Engineer: The target is an acyl carrier protein from Eubacteriales: MIDKLKTILTEYVDIDPETITEDTNIRSDLGLNSLELVNIAVAVENTFDVEIPDREISRIETVKDVIDVLTEYIDEE

The starting minibinder is: SNKKYQKDVDKFEKYAKKKDFKKMMKIVKKAKKEHRKIKKKIKNGDSEVSEEELEDLKEYLRDLFSLMAKYFGDDGSEEVISIAINIKRMIAN

Predicted structure:
Amino acid sequence: MIDKLKTILTEYVDIDPETITEDTNIRSDLGLNSLELVNIAVAVENTFDVEIPDREISRIETVKDVIDVLTEYIDEE
Amino acid sequence: SNKKYQKDVDKFEKYAKKKDFKKMMKIVKKAKKEHRKIKKKIKNGDSEVSEEELEDLKEYLRDLFSLMAKYFGDDGSEEVISIAINIKRMIAN
């Protein structure tokens, strides 16, 4: 899961994926604005074949938050 | 490129300037209904005209997303996120 997330993130940020951890803050550590986060969120949804509620997306801060949301919605089928 | 949507682009920008998120979302929901109709036509094998209609709608949606970036690029509010992600989901699908 985290390796796919790193791949998606590095399409939007020129950074070594090995520097990305669960504690990485997506906005402040990666310098992404809100619409770049929307682009990433849709890429994540399509990669993992899920739809994440809009309010959960607005609350995501770290890579850990993304993993936790994905774990919750991927296992629901 | 399609004059069918130019009035809605103009309205969306007007509402963006006023921060009228409810009316902006109403425009997005109208586009969502049309996106679903076009996708249904494509699924039913009505392919060449329906693919052109889909691309025209996506150009319109890209215009709306560009307006989101222009007026709300650094705005992390739930309203902005909700409008932007609904537009982007249609562009991506």
């Amino acid at each position: 899961m985290i390796d796919k997330l790193k791949t998606i993130l590095t399409e939007y940020v020129d950074i070594d994926p090995e520097t990305i951890t669960e504690d990485t803050n997506i906005r402040s550590d990666l310098g992404l604005n809100s619409l770049e986060l929307v682009n990433i969120a849709v890429a994540v949804e399509n990669t993992f074949d899920v739809e994440i509620p809009d309010r959960e997306i607005s609350r995501i801060e770290t890579v850990k938050d993304v993993i936790d949301v994905l774990t919750e919605y991927i296992d629901e089928e | 490129s399609n004059k069918k949507y130019q009035k809605d682009v103009d309205k969306f920008e007007k509402y963006a300037k006023k921060k009228d998120f409810k009316k902006m979302m109403k425009i997005v929901k109208k586009a969502k209904k049309e996106h679903r109709k076009i996708k249904k036509k494509i699924k039913n094998g009505d392919s060449e005209v329906s693919e052109e209609e889909l691309e025209d709608l996506k150009e319109y949606l890209r215009d709306l997303f560009s307006l989101m970036a222009k007026y709300f690029g650094d705005d992390g509010s739930e309203e902005v996120i909700s409008i932007a992600i609904n537009i982007k989901r249609m562009i991506a699908n």

How does it sit?

Analyst: Mainly along its fourth helix. Binder Phe65, Ala84, Ile85 and Lys88 surround target Val38, while binder Arg89 meets an acidic patch. Every residue we discuss numbered 65 or higher is the binder's, and the lower ones are the target's. All structures and binding effects here are computed, not measured.

Engineer: Ala84 touches target Val38. Arg89 forms salt bridges with Glu45, Glu51 and Asp54 and hydrogen-bonds to the Ile52 backbone. Is A84T+R89F going to bind worse?

Analyst: Yes, far worse in the prediction, with no reliable placement. Phenylalanine cannot replace those salt bridges, a likely cause, though threonine may contribute.

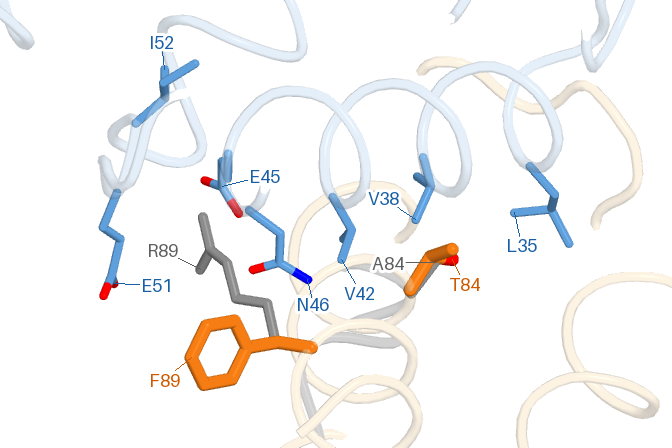
A84T+R89F overlaid on the earlier pose, with old side chains gray, new ones orange and target residues, including Val38, Glu45 and Glu51, blue. Throughout, dashed lines are the polar contacts of just the one model drawn; the discussion ignores those that don't recur across predictions.

Engineer: Asp75 has a backbone hydrogen bond with target Ser34, and Ala84 rests on Val38. Is complex formation favoured or disfavoured by D75W+A84R?

Analyst: Strongly disfavoured, the model says. Both contacts persist, but binder Phe65 loses target Asn39. The added bulk may disturb the fit.

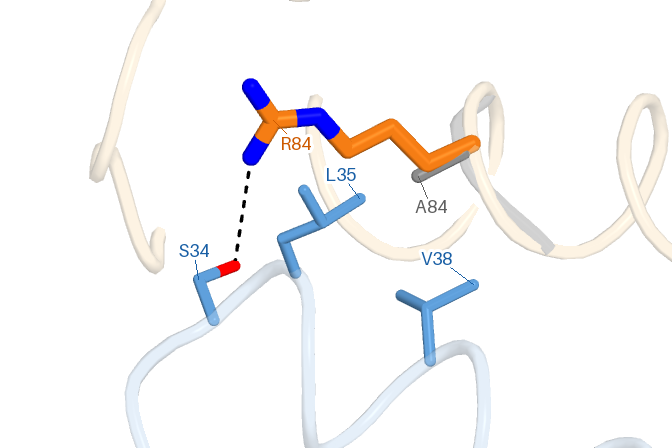
A84R with target Ser34, Leu35 and Val38.

Engineer: Ser82 hydrogen-bonds to target Asp54, also a partner of Arg89. Does S82K+R89Y weaken or strengthen the association?

Analyst: It is predicted to weaken it greatly, and no dependable pose emerges. A lysine at 82 apparently cannot make up for the missing arginine.

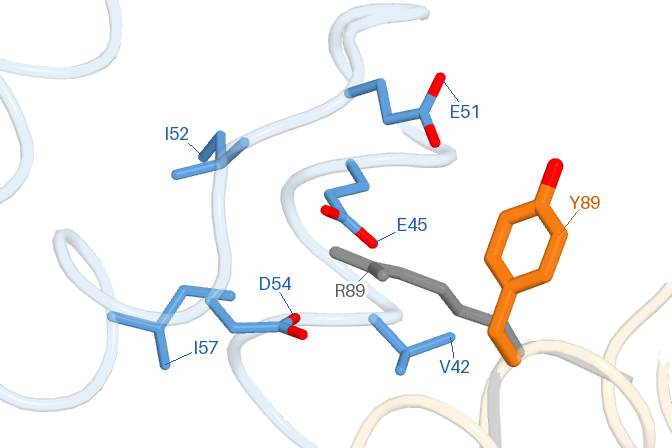
R89Y with target Glu45, Glu51 and Asp54.

Engineer: Ile81 lies against target Ile57 and Ser58. Lys88 lies across Val38 and Val42 and hydrogen-bonds to Asn39. Should I worry that I81S+K88N might wreck binding?

Analyst: Yes, predicted binding is much worse, and the pose is uncertain. Two shorter polar side chains probably cover the target's hydrophobic surface poorly.

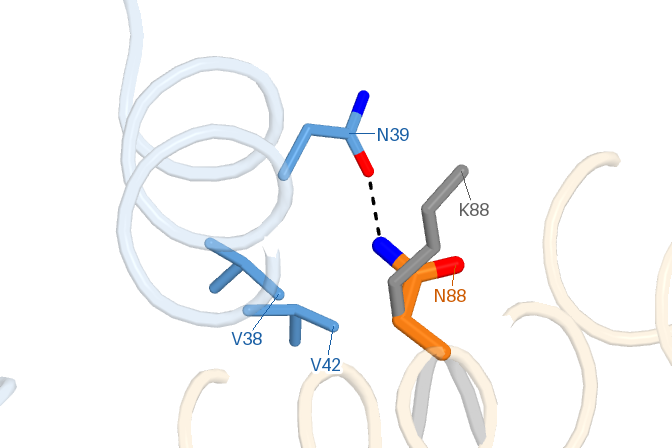
K88N with target Val38, Asn39 and Val42.

Engineer: Glu78 touches target Arg55, and Ser82 both touches and bonds to Asp54. Which direction does binding move with E78Y+S82H?

Analyst: It stays about flat in the model, so the start remains the working design. Tyr78 contacts Asp54 and Arg55, while His82 keeps the hydrogen bond but loses the packing. A gain and a loss may cancel.

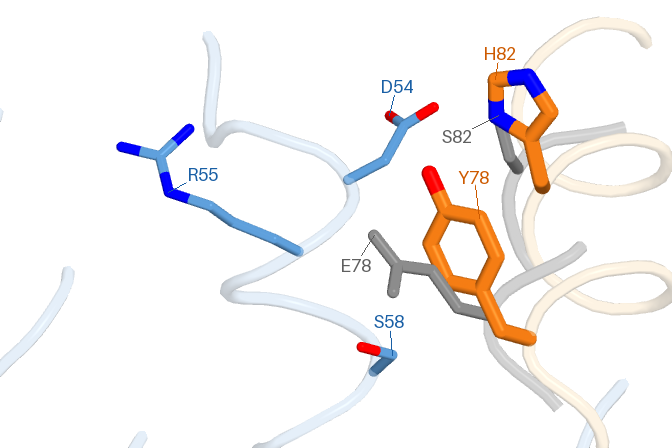
E78Y+S82H with target Asp54, Arg55 and Ser58.

Engineer: Asp75 bonds to target Ser34, and Arg89 holds the acidic patch. Will D75P+R89M bind worse?

Analyst: Yes, it is expected to be far worse, without a trustworthy pose. Methionine has length but no charge, and proline may distort the loop.

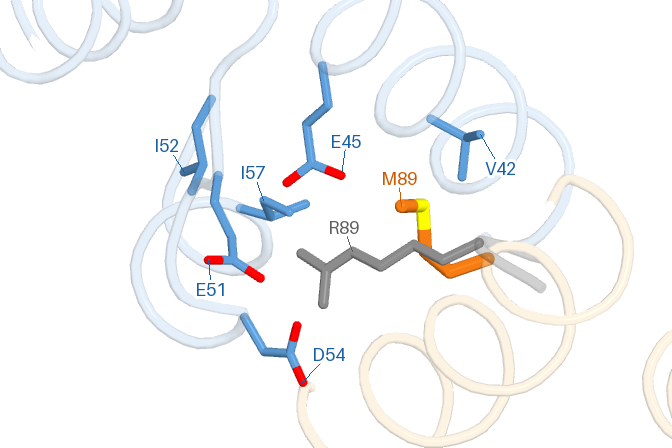
R89M with target Glu45, Glu51 and Asp54.

Engineer: Ile81 meets target Ile57 and Ser58, and Ser82 bonds to Asp54. Does I81R+S82D favour or disfavour the complex?

Analyst: The prediction is that it disfavours it. Arg81 keeps only Ser58, and Asp82 puts a negative charge beside Asp54. Lost packing and repulsion are both plausible costs.

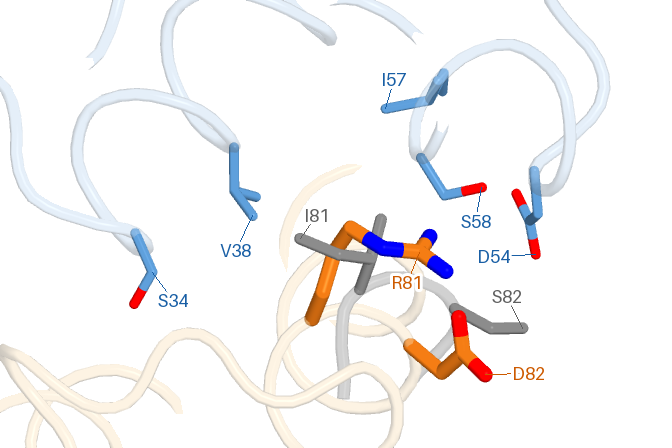
I81R+S82D with target Asp54, Ile57 and Ser58.

Engineer: Glu78 leans on target Arg55, and Arg89 bridges the acidic patch. Does E78L+R89K weaken or strengthen binding?

Analyst: Modelled binding weakens. Leu78 touches Asp54 and Arg55, but Lys89 retains only the Glu45 salt bridge, and binder Ile85 loses Val42. Charge alone seems insufficient, since arginine's broad guanidinium group can engage several partners at once.

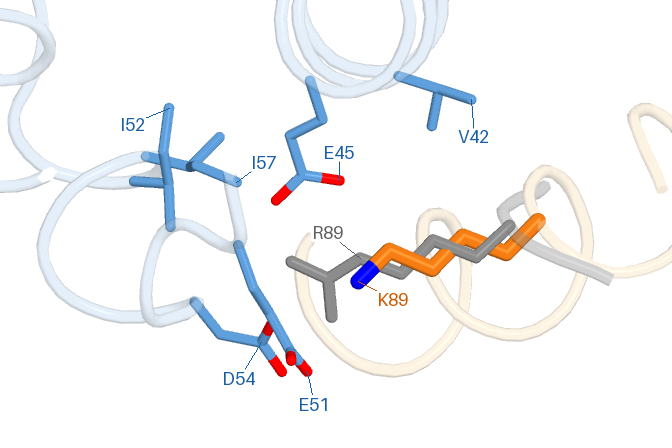
R89K with target Glu45, Ile52 and Asp54.

Engineer: Phe65 covers target Leu35, Val38 and Asn39, and Arg89 has its salt bridges. I'm worried about F65Y+R89V. Should I be?

Analyst: Yes, computed binding falls steeply, with no settled pose. Short, uncharged valine is the likelier cause, so this says little about tyrosine.

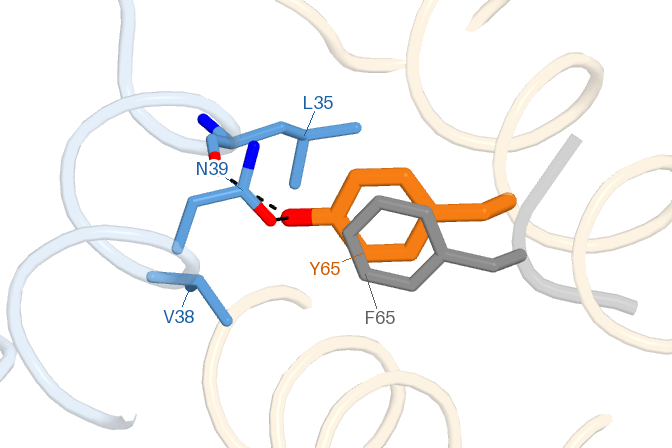
F65Y with target Leu35, Val38 and Asn39.

Engineer: Gly73, in the loop, only grazes target Asn33, Ser34 and Leu35. Ile85 sits on Val38, Val42 and Ile57. Which way does binding move with G73A+I85L?

Analyst: Upward in the prediction, and this becomes the working design. Ala73 makes a backbone-to-backbone hydrogen bond with Ser34, and Leu85 trades Val42 for Asp54 while keeping Val38 and Ile57. Alanine may steady the loop and leucine may fit better, but their effects cannot be separated.

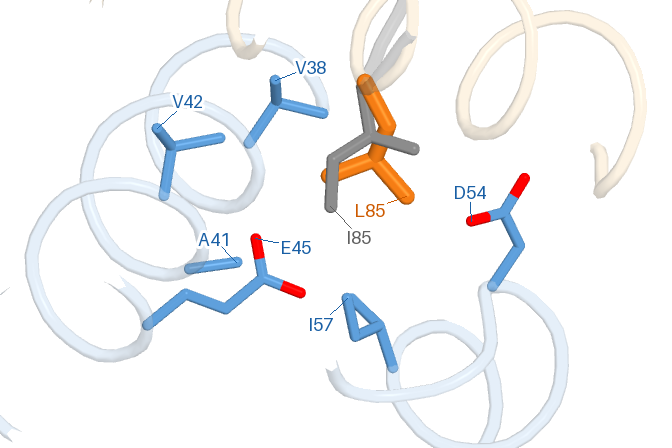
I85L with target Val38, Val42, Asp54 and Ile57.

Engineer: Now Ala69 just brushes target Leu35, and Glu78 hardly reaches Ser58. Is A69G+E78Y going to bind worse?

Analyst: No, it is predicted to bind better, and both mutations join the working design. Tyr78 lies against Asp54 and Arg55. Gly69 still only brushes Leu35, but binder Met68 now packs there, perhaps because glycine makes room. E78Y brought no net gain alongside S82H, so its context seems to matter.

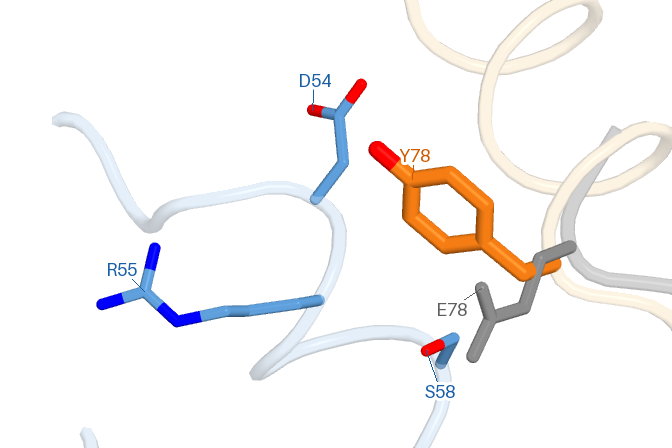
E78Y with target Asp54, Arg55 and Ser58.

Engineer: Lys88 spans target Val38, Asn39 and Val42, bonding to Asn39, while Ala92 skims Val42 and Asn46. Is complex formation favoured or disfavoured by K88Q+A92S?

Analyst: Neither, by the model, so the working design stands. Gln88 keeps the packing without the hydrogen bond, and Ser92 gains one to Asn46. That may be an even trade, and it suggests the positive charge at 88 is dispensable.

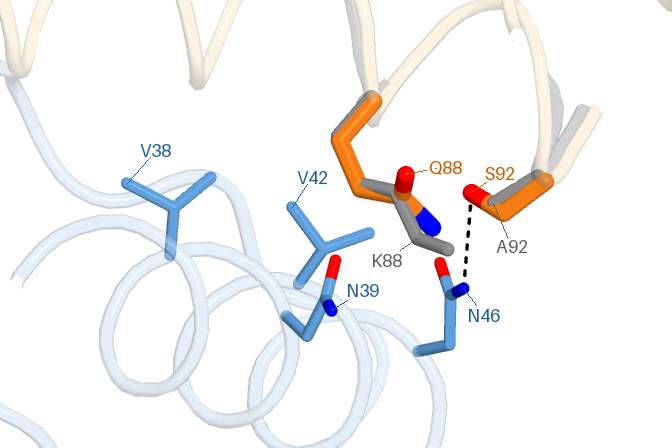
K88Q+A92S with target Val38, Asn39, Val42 and Asn46.

Engineer: Asp75 bonds to target Ser34. Arg89 now engages Val42, Glu45, Asp54 and the Ile52 backbone. Does D75N+R89L weaken or strengthen the association?

Analyst: It sharply weakens the predicted association and leaves the placement unclear. Asparagine is a mild change, so I suspect the nonpolar leucine facing acidic residues.

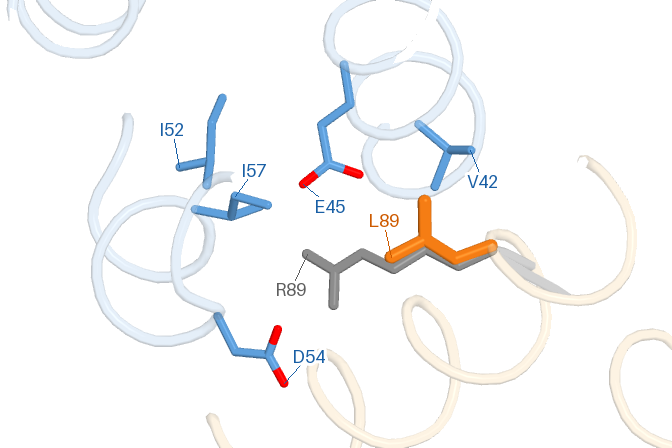
R89L overlaid on the earlier pose, with target Val42, Glu45 and Asp54.

Engineer: Gly69 is at the edge of target Leu35, and Ala84 sits on Val38. Should I fear for binding with G69S+A84M?

Analyst: Yes, a large loss is predicted. Ser69 has no stable contact, while Met84 reaches Leu35 as well as Val38. New contacts form with target Arg27, Ala41 and Ser58, but binder Phe65 loses Val38 and Asn39, and Met68 loses Leu35. Methionine may be wedging the binder's third helix away.

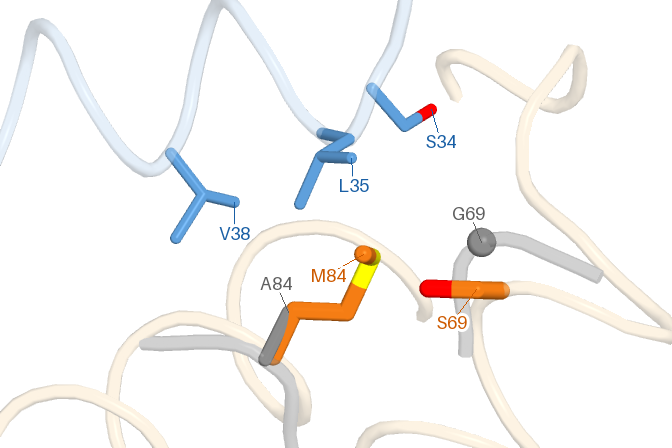
G69S+A84M with target Ser34, Leu35 and Val38.

Engineer: Ala73 touches target Asn33 and bonds to Ser34. Ile81 now contacts Ser34, Val38 and Ser58. Where does binding go with A73R+I81L?

Analyst: Predicted binding stays about level, and neither mutation is kept. Arg73 preserves the loop contacts, plausibly because the bond is through the backbone. Leu81 rests on Ile57 and Ser58, while target Asp54 loses its packing with Ser82 and its bond with Asn86, at no evident net cost.

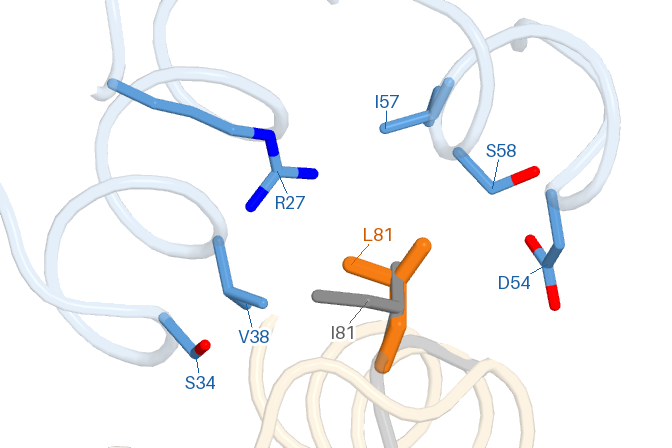
I81L with target Val38, Ile57 and Ser58.

Engineer: With Asp75 bonded to target Ser34 and Arg89 paired with Glu45 and Asp54, will D75V+R89I bind worse?

Analyst: Yes, far worse as modelled, with no credible docking. Isoleucine offers neither salt bridges nor a side-chain hydrogen bond to Ile52, which probably explains much of it.

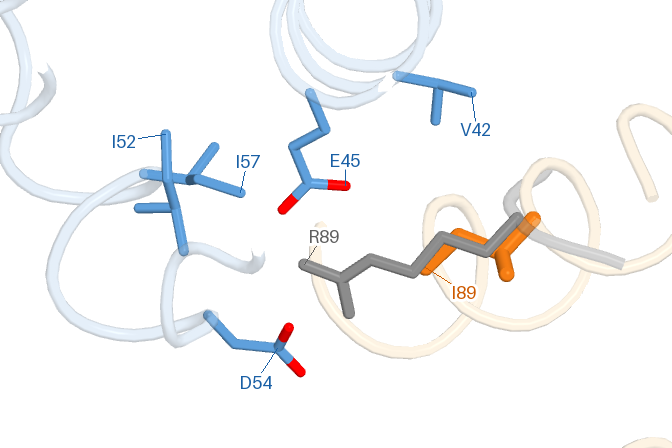
R89I with target Glu45, Ile52 and Asp54.

Engineer: Phe65 lies over target Leu35, Val38 and Asn39, and Asn93 scarcely meets Asn46. Does F65D+N93A favour or disfavour the complex?

Analyst: It is computed to disfavour it heavily. Neither new residue holds a contact, and binder Met68, Ile81 and Lys88 each lose some packing. Replacing an aromatic ring with a small charged group on a hydrophobic patch is the probable cause.

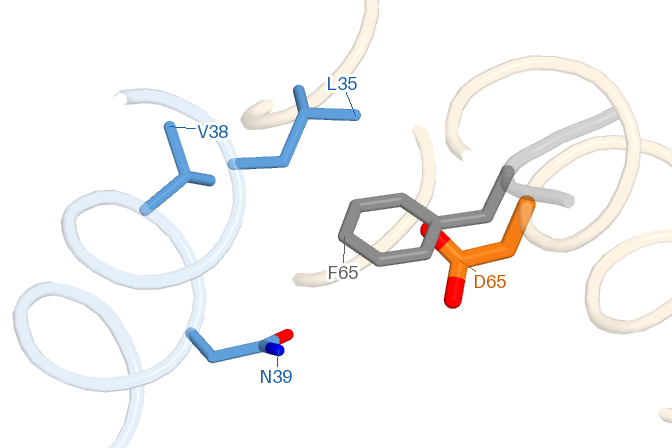
F65D with target Leu35, Val38 and Asn39.

Engineer: Ala73 meets target Asn33 and Ser34, and Tyr78 lies on Asp54 and Arg55. Does A73M+Y78Q weaken or strengthen binding?

Analyst: It weakens predicted binding. Met73 keeps the loop contacts, but Gln78 merely grazes Ser58. Binder Met68 also loses Leu35, and Ile81 loses Ser58. The missing tyrosine ring seems the likelier cost.

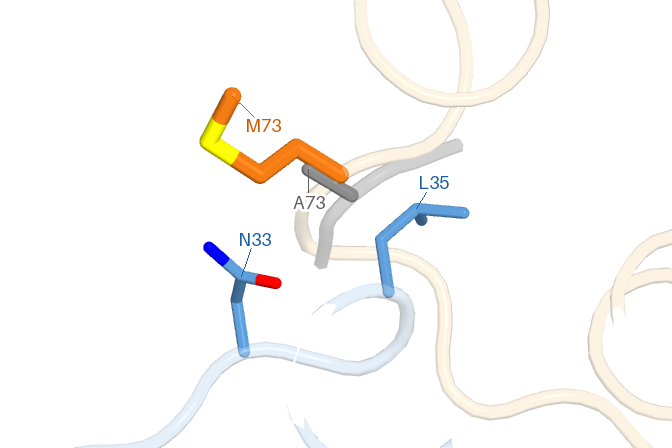
A73M with target Asn33 and Leu35.

Engineer: Gly69 hardly touches target Leu35, while Lys88 covers Val38 and Val42 and bonds to Asn39. Should I worry about G69L+K88E?

Analyst: Yes, binding is predicted to worsen. Leu69 contacts Leu35, apparently displacing Met68, and Ile81 loses Ser34 and Val38. Glu88 keeps the packing but not the hydrogen bond, and its charge may suit this acidic target poorly.

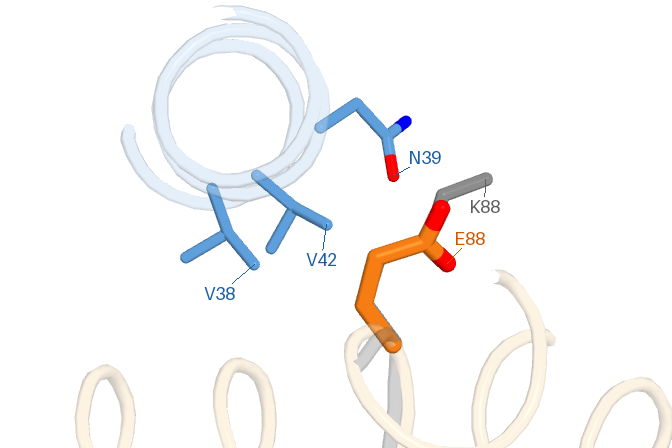
K88E with target Val38, Asn39 and Val42.

Engineer: Which design comes out best overall?

Analyst: The one carrying A69G+G73A+E78Y+I85L, which has a confidently modelled interface and is predicted to bind far better than the start: SNKKYQKDVDKFEKYAKKKDFKKMMKIVKKAKKEHRKIKKKIKNGDSEVSEEELEDLKEYLRDLFSLMGKYFADDGSYEVISIALNIKRMIAN

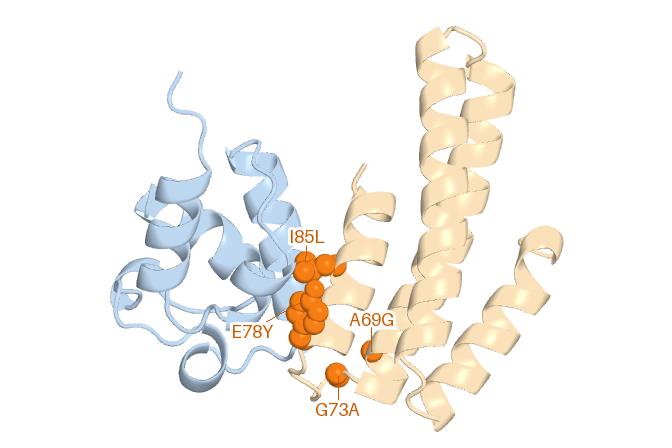
The final complex, with the target pale blue, the binder pale orange and side chains that differ from the start as orange spheres.

Engineer: So what does this target want from a binder?

Analyst: The predictions favour arginine at binder position 89, pairing with target Glu45 and Asp54 and bonding to the Ile52 backbone. Every variant replacing it fares worse, even with lysine. They also favour hydrophobic cover for target Leu35, Val38 and Ile57, supplied by binder Phe65, Met68, Leu85 and isoleucine or leucine at 81, with small residues at 69 and 84.

Around that core, they favour tyrosine at 78 against target Asp54 and Arg55, neutral hydrogen-bonding groups at 82 and 86, a long side chain such as lysine or glutamine at 88, and a loop whose backbone meets target Ser34. They argue against bulk at 84, polar residues at 81, and acidic ones at 65, 82 or 88. Because the mutations come in pairs, each single-position preference remains an inference.